# Nanobody mutations at the surface of a DUF4390 domain-containing protein

The target is a DUF4390 domain-containing protein from Pseudomonadota: MKWRKFIRMFFISLLSAACLHVASTQVYGSIQVRSFKLAAVDDGFSVSIDSTIELNPTLVQALEKGVVLYFVNKFTLVEPRWYWLDKEVARIKTRTGLRYHALTRRYILSDNTFSRNYSTLKDALVALQQLRDHPLTIYHELKPNVQYHATLRLWLDLTRMPKPFQVEALGSSAWNLSSDRLEWQMTLPTSGQSFHISGEE

The starting binder is a nanobody (VHH): EVQLVESGGGVVQPGGSLRLSCAASGFTEDDDKMYWYRQAAGIERELIATISDVSLESYVDSVKGRFTISRDNSENTMYLQMNSLRAEDTGLYYCARESGFSSQPGYWGQGTLVTVSS

Predicted structure:
């Protein structure tokens, strides 16, 4: 008599554990920062960013239907001031559109200055994941002995999408694609040197 | 379809004040930095103040403490409050906004003239 209750309780416990393992998997896309480099150059600084972008099936389907996916890289340097408002002294912001032309079967990366096409989504994503030697936009003289607050974030931007897709995005987390917001303190490198971090750390 | 329109320029005596406005229309992004530039006669246009998308302000030394930049996102308007005006502040004042694709100014207003004279 006691063994039948024990066996039933044991099977119920095993089924609950199995359900927990199955219920935890949803496929979301991701954006991850792999590395960041800031280098001193002759006329200022340059930034390189490596990332990984994984599109989920919802985003791939939207892309193949002719929706343009806009990806933003944003980096800022802020001079903290103990008795005054913080000052943004430099930044990088890039916005790149990824689209698919069904007639030519080509993936296109573009901004307002260039357009490049690729035969595969993989090749387009590899190009999108790399920002190399991009000039830092400087608003104020950067001082060598100042500790700056640095911020880096990469995301899928929904604001340029047609309204019907913006409404669809409100109902689905599949469109919520962003890296973690990375923050650190840094001093600027001197001539011939660079600052480097891995986003995994 | 996008537009920036400055207003509020005029003639003022040294030590006076003016408030410039920049009305923005047709922009969809909310992550753009905005700028005030000025141009005196015979000189290239110079940056004088910036305001980030999160309202972080910055100023060049020549206007720090005298000028205040602000933005009102609900009205799509940026302002420049100019106090303690000097003769060297005379010039054409331009509103600018990031291009939406890069961290560079890509959109410009027509300018509003500020004249400081005694």
């Amino acid at each position: 008599m006691k063994w039948r209750k024990f066996i039933r309780m044991f099977f119920i416990s095993l089924l609950s554990a199995a359900c927990l393992h199955v219920a935890s998997t949803q496929v979301y896309g991701s954006i991850q920062v792999r590395s960041f480099k800031l280098a001193a150059v002759d006329d200022g600084f340059s930034v390189s960013i490596d990332s990984t972008i994984e599109l989920n099936p919802t985003l791939v389907q939207a892309l193949e239907k002719g929706v343009v996916l806009y990806f933003v890289n944003k980096f800022t340097l802020v001079e903290p001031r103990w008795y005054w408002l913080d000052k943004e002294v430099a930044r990088i912001k890039t916005r790149t559109g990824l689209r698919y032309h069904a007639l030519t079967r080509r993936y296109i990366l573009s901004d307002n200055t260039f357009s490049r096409n690729y035969s595969t989504l993989k090749d387009a994503l590899v190009a999108l994941q790399q920002l190399r030697d991009h000039p830092l936009t400087i608003y104020h003289e950067l001082k060598p002995n100042v500790q700056y607050h640095a911020t880096l974030r990469l995301w899928l931007d929904l604001t340029r999408m047609p309204k019907p897709f913006q409404v669809e995005a409100l109902g689905s987390s599949a469109w919520n694609l962003s890296s973690d917001r990375l923050e650190w303190q840094m001093t600027l490198p001197t001539s011939g040197q660079s600052f480097h971090i891995s986003g995994e750390e | 379809e996008v537009q920036l329109v400055e207003s509020g320029g005029g003639v003022v005596q040294p030590g006076g004040s003016l408030r410039l406005s920049c009305a923005a229309s047709g922009f969809t992004e909310d992550d753009d930095k905005m700028y005030w530039y000025r141009q005196a006669a015979g000189i290239e246009r110079e940056l004088i103040a910036t305001i980030s998308d999160v309202s972080l302000e910055s100023y060049v030394d020549s206007v720090k403490g005298r000028f205040t930049i602000s933005r009102d996102n609900s009205e799509n308007t940026m302002y420049l409050q100019m106090n303690s005006l000097r003769a060297e502040d005379t010039g054409l004042y331009y509103c600018a906004r990031e291009s939406g694709f890069s961290s560079q100014p890509g959109y410009w207003g027509q300018g509003t003239l500020v004249t400081v004279s005694s």

The site consists of target strands and neighboring loops, rich in basic residues, notably K74, R91, K93, R95 and R160. The nanobody meets them with acidic side chains from all three complementarity-determining regions (CDRs), while CDR3 also pairs its backbone with that of target K93 and R95. Numbering is sequential along each chain, without an antibody numbering scheme.

All structures and outcomes here are computed predictions, unverified by measurement. Each round compares a variant with the incumbent, the best design so far.

## 1. D31E/K33N

The CDR1 double mutation D31E/K33N is computed to be strongly unfavorable. In the incumbent, binder D31 forms salt bridges with target K93 and R95, while binder K33 pairs with target E88 and rests against R91 and Y139. The variant has no reliably predicted binding mode. Lengthening the acid may misplace its charge, and asparagine cannot replace lysine's salt bridge, but the two effects cannot be separated.

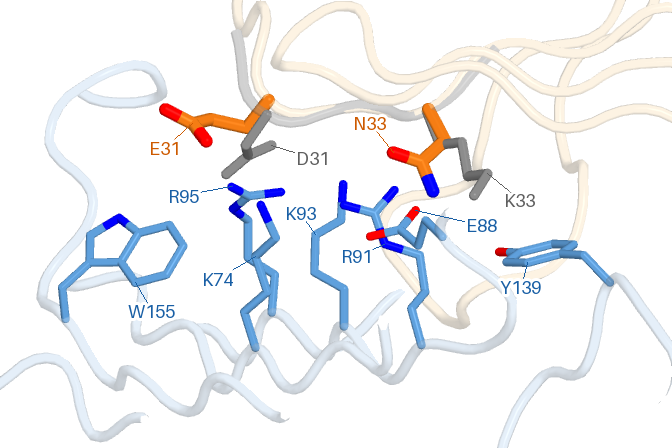
D31E/K33N on the incumbent's pose near target E88, K93 and R95, with old side chains gray, new ones orange and target residues blue. Here and below, any dashes link polar atoms that lie close in one sampled model; the text goes by what most predictions agree on, which may be fewer bonds.

## 2. G100F

G100F, in CDR3, is also computed to be highly unfavorable. The backbone of binder G100 hydrogen-bonds to target R95, and with phenylalanine the complex cannot be modelled with confidence. The rigid ring may be hard to accommodate beside this strand.

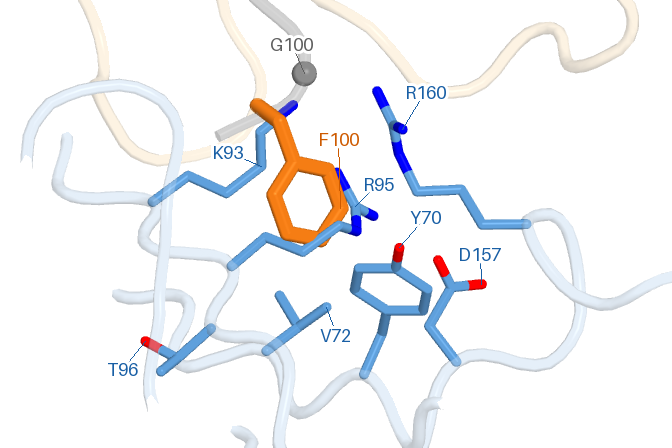
G100F on the incumbent's pose, with target residues including K93, R95 and R160.

## 3. D53W

In CDR2, D53W has a large unfavorable computed effect. Binder D53 forms salt bridges with target K74 and R91. Tryptophan removes the charge and adds considerable bulk, either of which could explain why no dependable pose emerges.

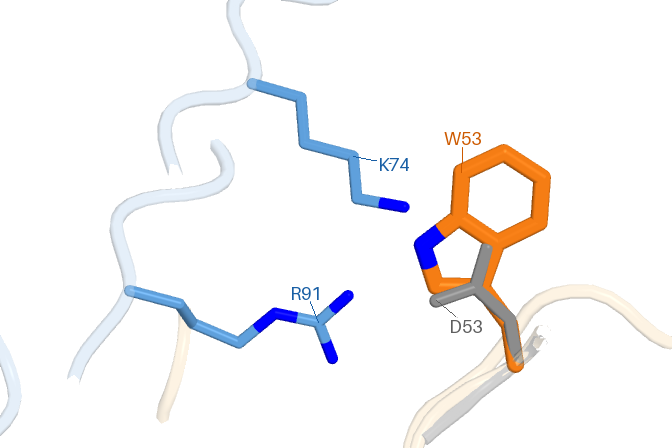
D53W superimposed on the incumbent's pose beside target K74 and R91.

## 4. T28H

The CDR1 mutation T28H is computed to be favorable and is carried forward. Both threonine and histidine only graze target T159 and R160, so direct contacts do not explain the gain. The neighboring binder E29 gains packing against target R95, which suggests a small adjustment of the loop.

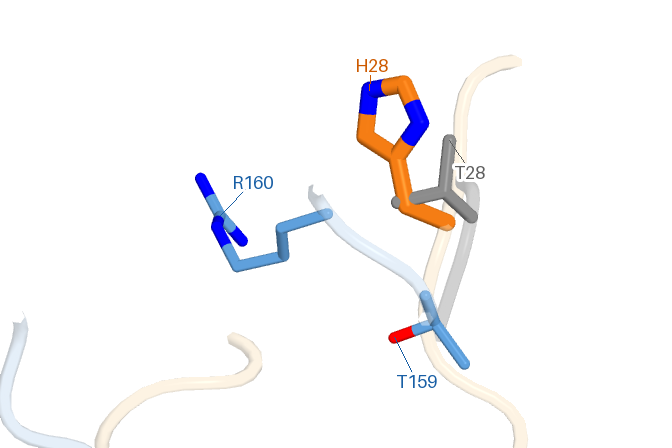
T28H beside target T159 and R160.

## 5. S52A

For S52A, in CDR2, the computed outcome is very unfavorable. Binder S52 makes only marginal contact with target E88, yet alanine leaves the binding mode uncertain. Contacts do not account for this, although the lost hydroxyl might support the loop that presents binder D53.

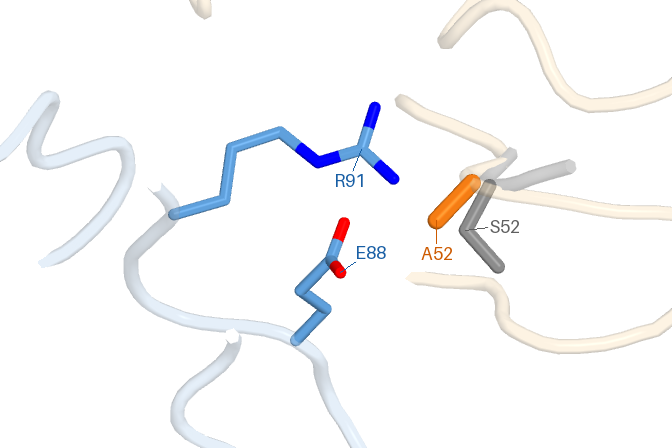
S52A on the incumbent's pose near target E88 and R91.

## 6. S99R

S99R, in CDR3, is computed to be strongly unfavorable. The serine scarcely reaches target N112, and the arginine variant cannot be placed reliably. A long, positive side chain may be poorly suited to so basic a surface, or may disturb the loop itself.

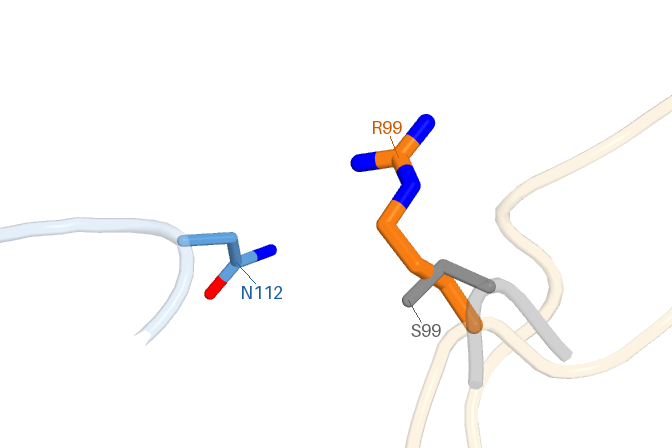
S99R overlaid on the incumbent's pose beside target N112.

## 7. G100E

G100E is computed to be favorable and joins T28H in the incumbent. The glutamate keeps the backbone hydrogen bond to target R95 and adds a salt bridge with target R160. Target K93 gains packing from binder E98 and a backbone hydrogen bond from S99, while losing one from D31. Binder F101 no longer packs against target R160.

Position 100 therefore does not require glycine. The contrast with G100F suggests that a side chain is accepted when it is flexible and complements the nearby charge.

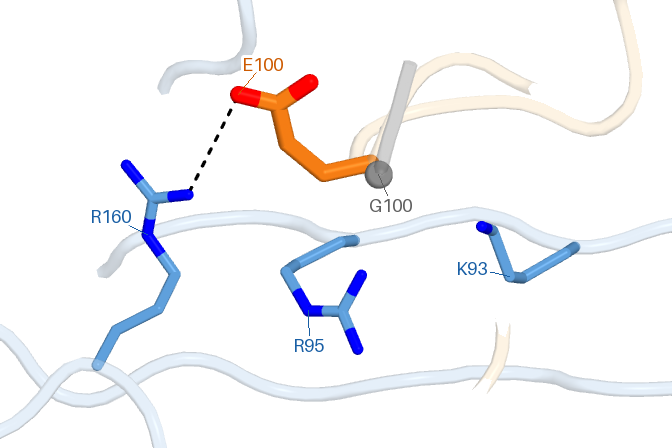
G100E with target K93, R95 and R160.

## 8. K33V

The computed effect of K33V, in CDR1, is unfavorable. Valine preserves the packing against target R91 and Y139 but loses the salt bridge to E88. New contacts from binder L56 to target D86 and from the binder S103 backbone to target T137 do not compensate. The lysine's charge thus appears useful even on this mostly basic site.

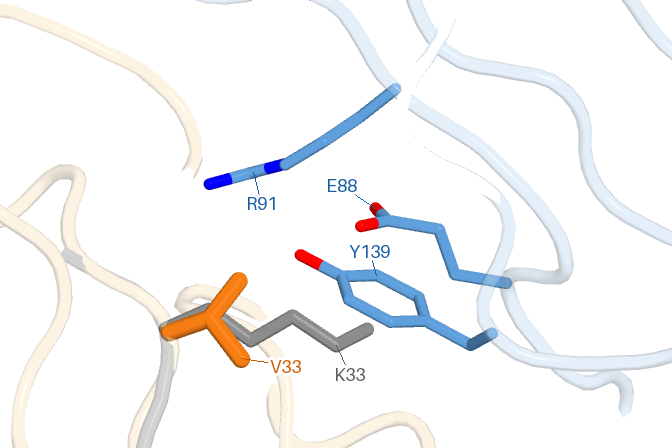
K33V with target E88, R91 and Y139.

## 9. E98P

Near the start of CDR3, E98P is computed to be highly unfavorable. Binder E98 lies against target R91 and K93 and forms salt bridges with both. Proline removes the charge and constrains the backbone, which plausibly explains the absence of a well-defined complex.

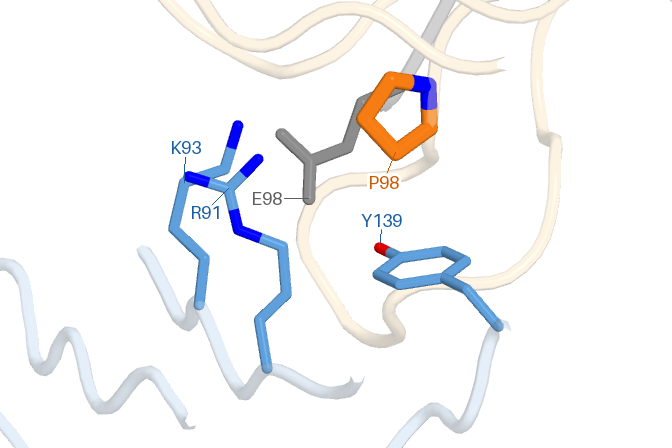
E98P on the incumbent's pose near target R91, K93 and Y139.

## 10. E29Y

E29Y, in CDR1, is computed to be unfavorable. Binder E29 packs against target R160 and forms a salt bridge with it, although it also lies near the like-charged target D157. The tyrosine, here next to binder H28, makes no persistent target contact. Losing the interaction with R160 apparently outweighs any relief of repulsion.

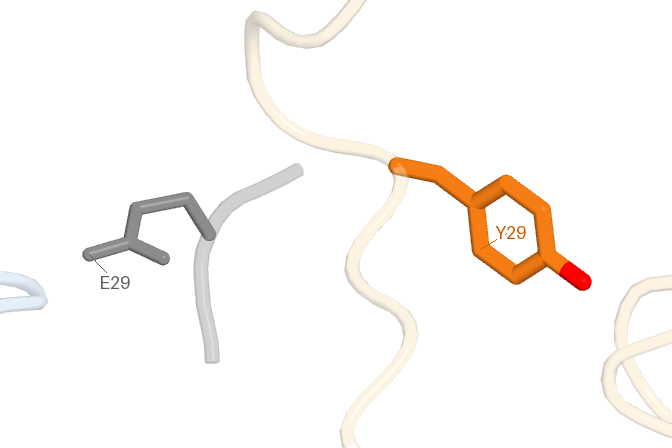
E29Y with the incumbent laid onto the variant's pose, and no target residue close enough to be drawn.

## 11. F101T

A strongly unfavorable outcome is computed for F101T in CDR3. Binder F101 pairs its backbone with target R95 and packs against R95, D111 and N112. Threonine could in principle keep the backbone bond, yet it yields no trustworthy pose. The ring's larger surface may be needed to hold this segment in place.

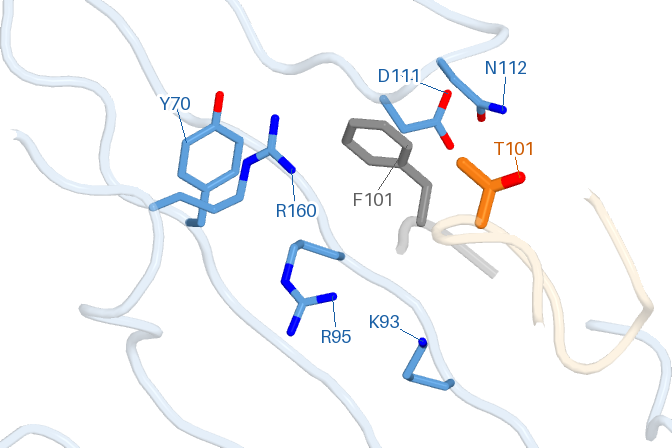
F101T on the incumbent's pose, with target residues including R95, D111 and N112.

## 12. E98D

E98D is computed to be very unfavorable. Aspartate retains the charge that binder E98 offers to target R91 and K93, but is one methylene shorter, and the binding mode becomes uncertain. Together with E98P, this suggests that the position depends on glutamate's reach, and that charge alone is insufficient.

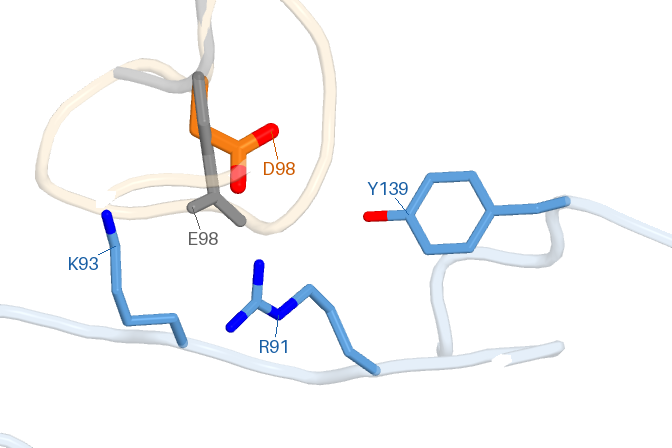
E98D superimposed on the incumbent's pose near target R91, K93 and Y139.

## 13. S52Y

S52Y has a large unfavorable computed effect. Where serine only brushes target E88, tyrosine gives no reliable complex, possibly through crowding. Since alanine also fares badly, this CDR2 position may need both small size and a hydroxyl close to the backbone.

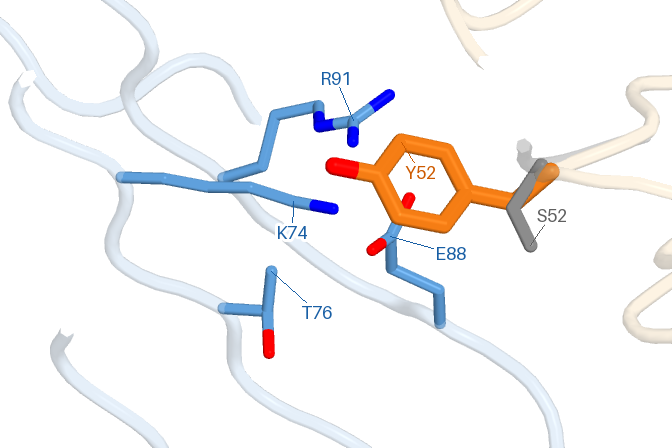
S52Y on the incumbent's pose with target K74, T76, E88 and R91.

## 14. H28T/E29Y

H28T/E29Y is computed to be favorable and gives a new incumbent, which retains G100E. Binder H28 grazes target T159, whereas the restored threonine has no lasting contact. Binder Y29 gives up the glutamate's salt bridge but now packs against target R95, D157, T159 and R160, and hydrogen-bonds to R160. Binder F27 gains packing against target T159 and R160, and binder D31 gains a backbone hydrogen bond to target R91. Packing is lost between binder E98 and target R91, and between binder F101 and target R95.

This variant differs from that of round 10 only at position 28, so the value of tyrosine depends on its neighbor. Threonine may permit a loop conformation that brings the ring onto the target, whereas histidine is preferred beside glutamate.

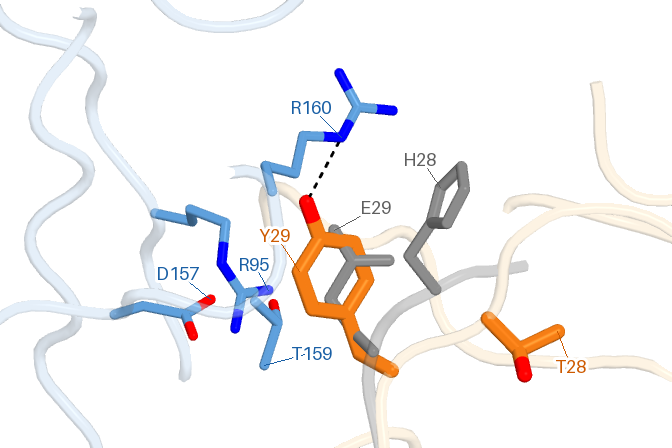
H28T/E29Y with target R95, D157, T159 and R160.

## 15. D53G

D53G is computed to be strongly unfavorable. Binder D53 lies near the like-charged target E88 but still bridges K74 and R91, and with glycine no convincing pose is found. Since both a bulky and a minimal replacement fare badly, loss of the carboxylate is the likeliest common cause.

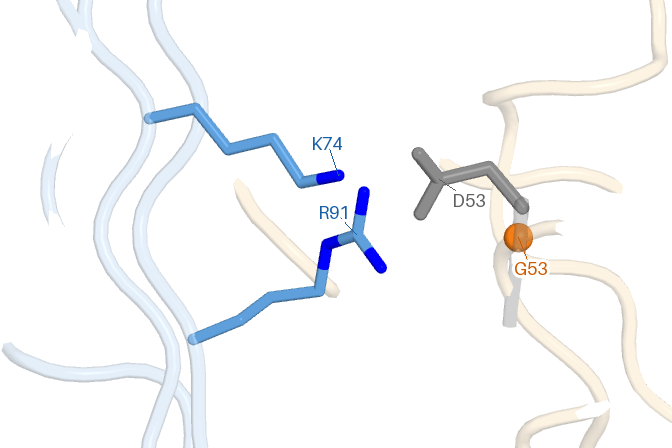
D53G on the incumbent's pose beside target K74 and R91.

## The final design and the preferences of the site

The best design is that of round 14, which differs from the start by E29Y/G100E: EVQLVESGGGVVQPGGSLRLSCAASGFTYDDDKMYWYRQAAGIERELIATISDVSLESYVDSVKGRFTISRDNSENTMYLQMNSLRAEDTGLYYCARESEFSSQPGYWGQGTLVTVSS

It is computed to be far more favorable than the starting design, and its interface is predicted with confidence.

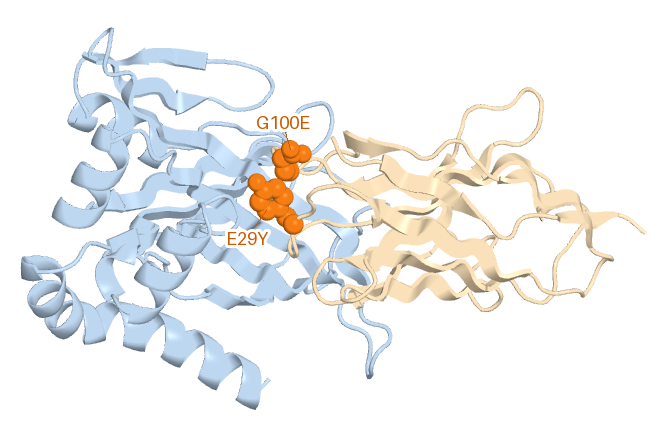
The final complex, with the target pale blue, the binder pale orange and the E29Y/G100E side chains as orange spheres.

The predictions favor a binder that meets the target's basic residues with accurately placed acids: D31 for K93 and R95, D32 for K93, D53 for K74 and R91, E98 for R91 and K93, and E100 for R160. Binder K33 supplies the complementary charge for target E88. In CDR3, F101 and S103 pair with the target backbone, and the aromatic ring at 101 is preferred over threonine. In CDR1, tyrosine at 29 covers the patch around target R160 when paired with threonine at 28. Binder Y35, L47, S58 and Q104 extend the interface over target T137, Y139 and H140, although these, like D32 and S103, are untested by mutation.

The predictions disfavor removing the charge at binder position 33 or 53, shortening E98 or replacing it with proline, and introducing arginine at 99 or phenylalanine at 100. They favor keeping serine at 52 despite its slight contact, and choosing residues 28 and 29 as a pair.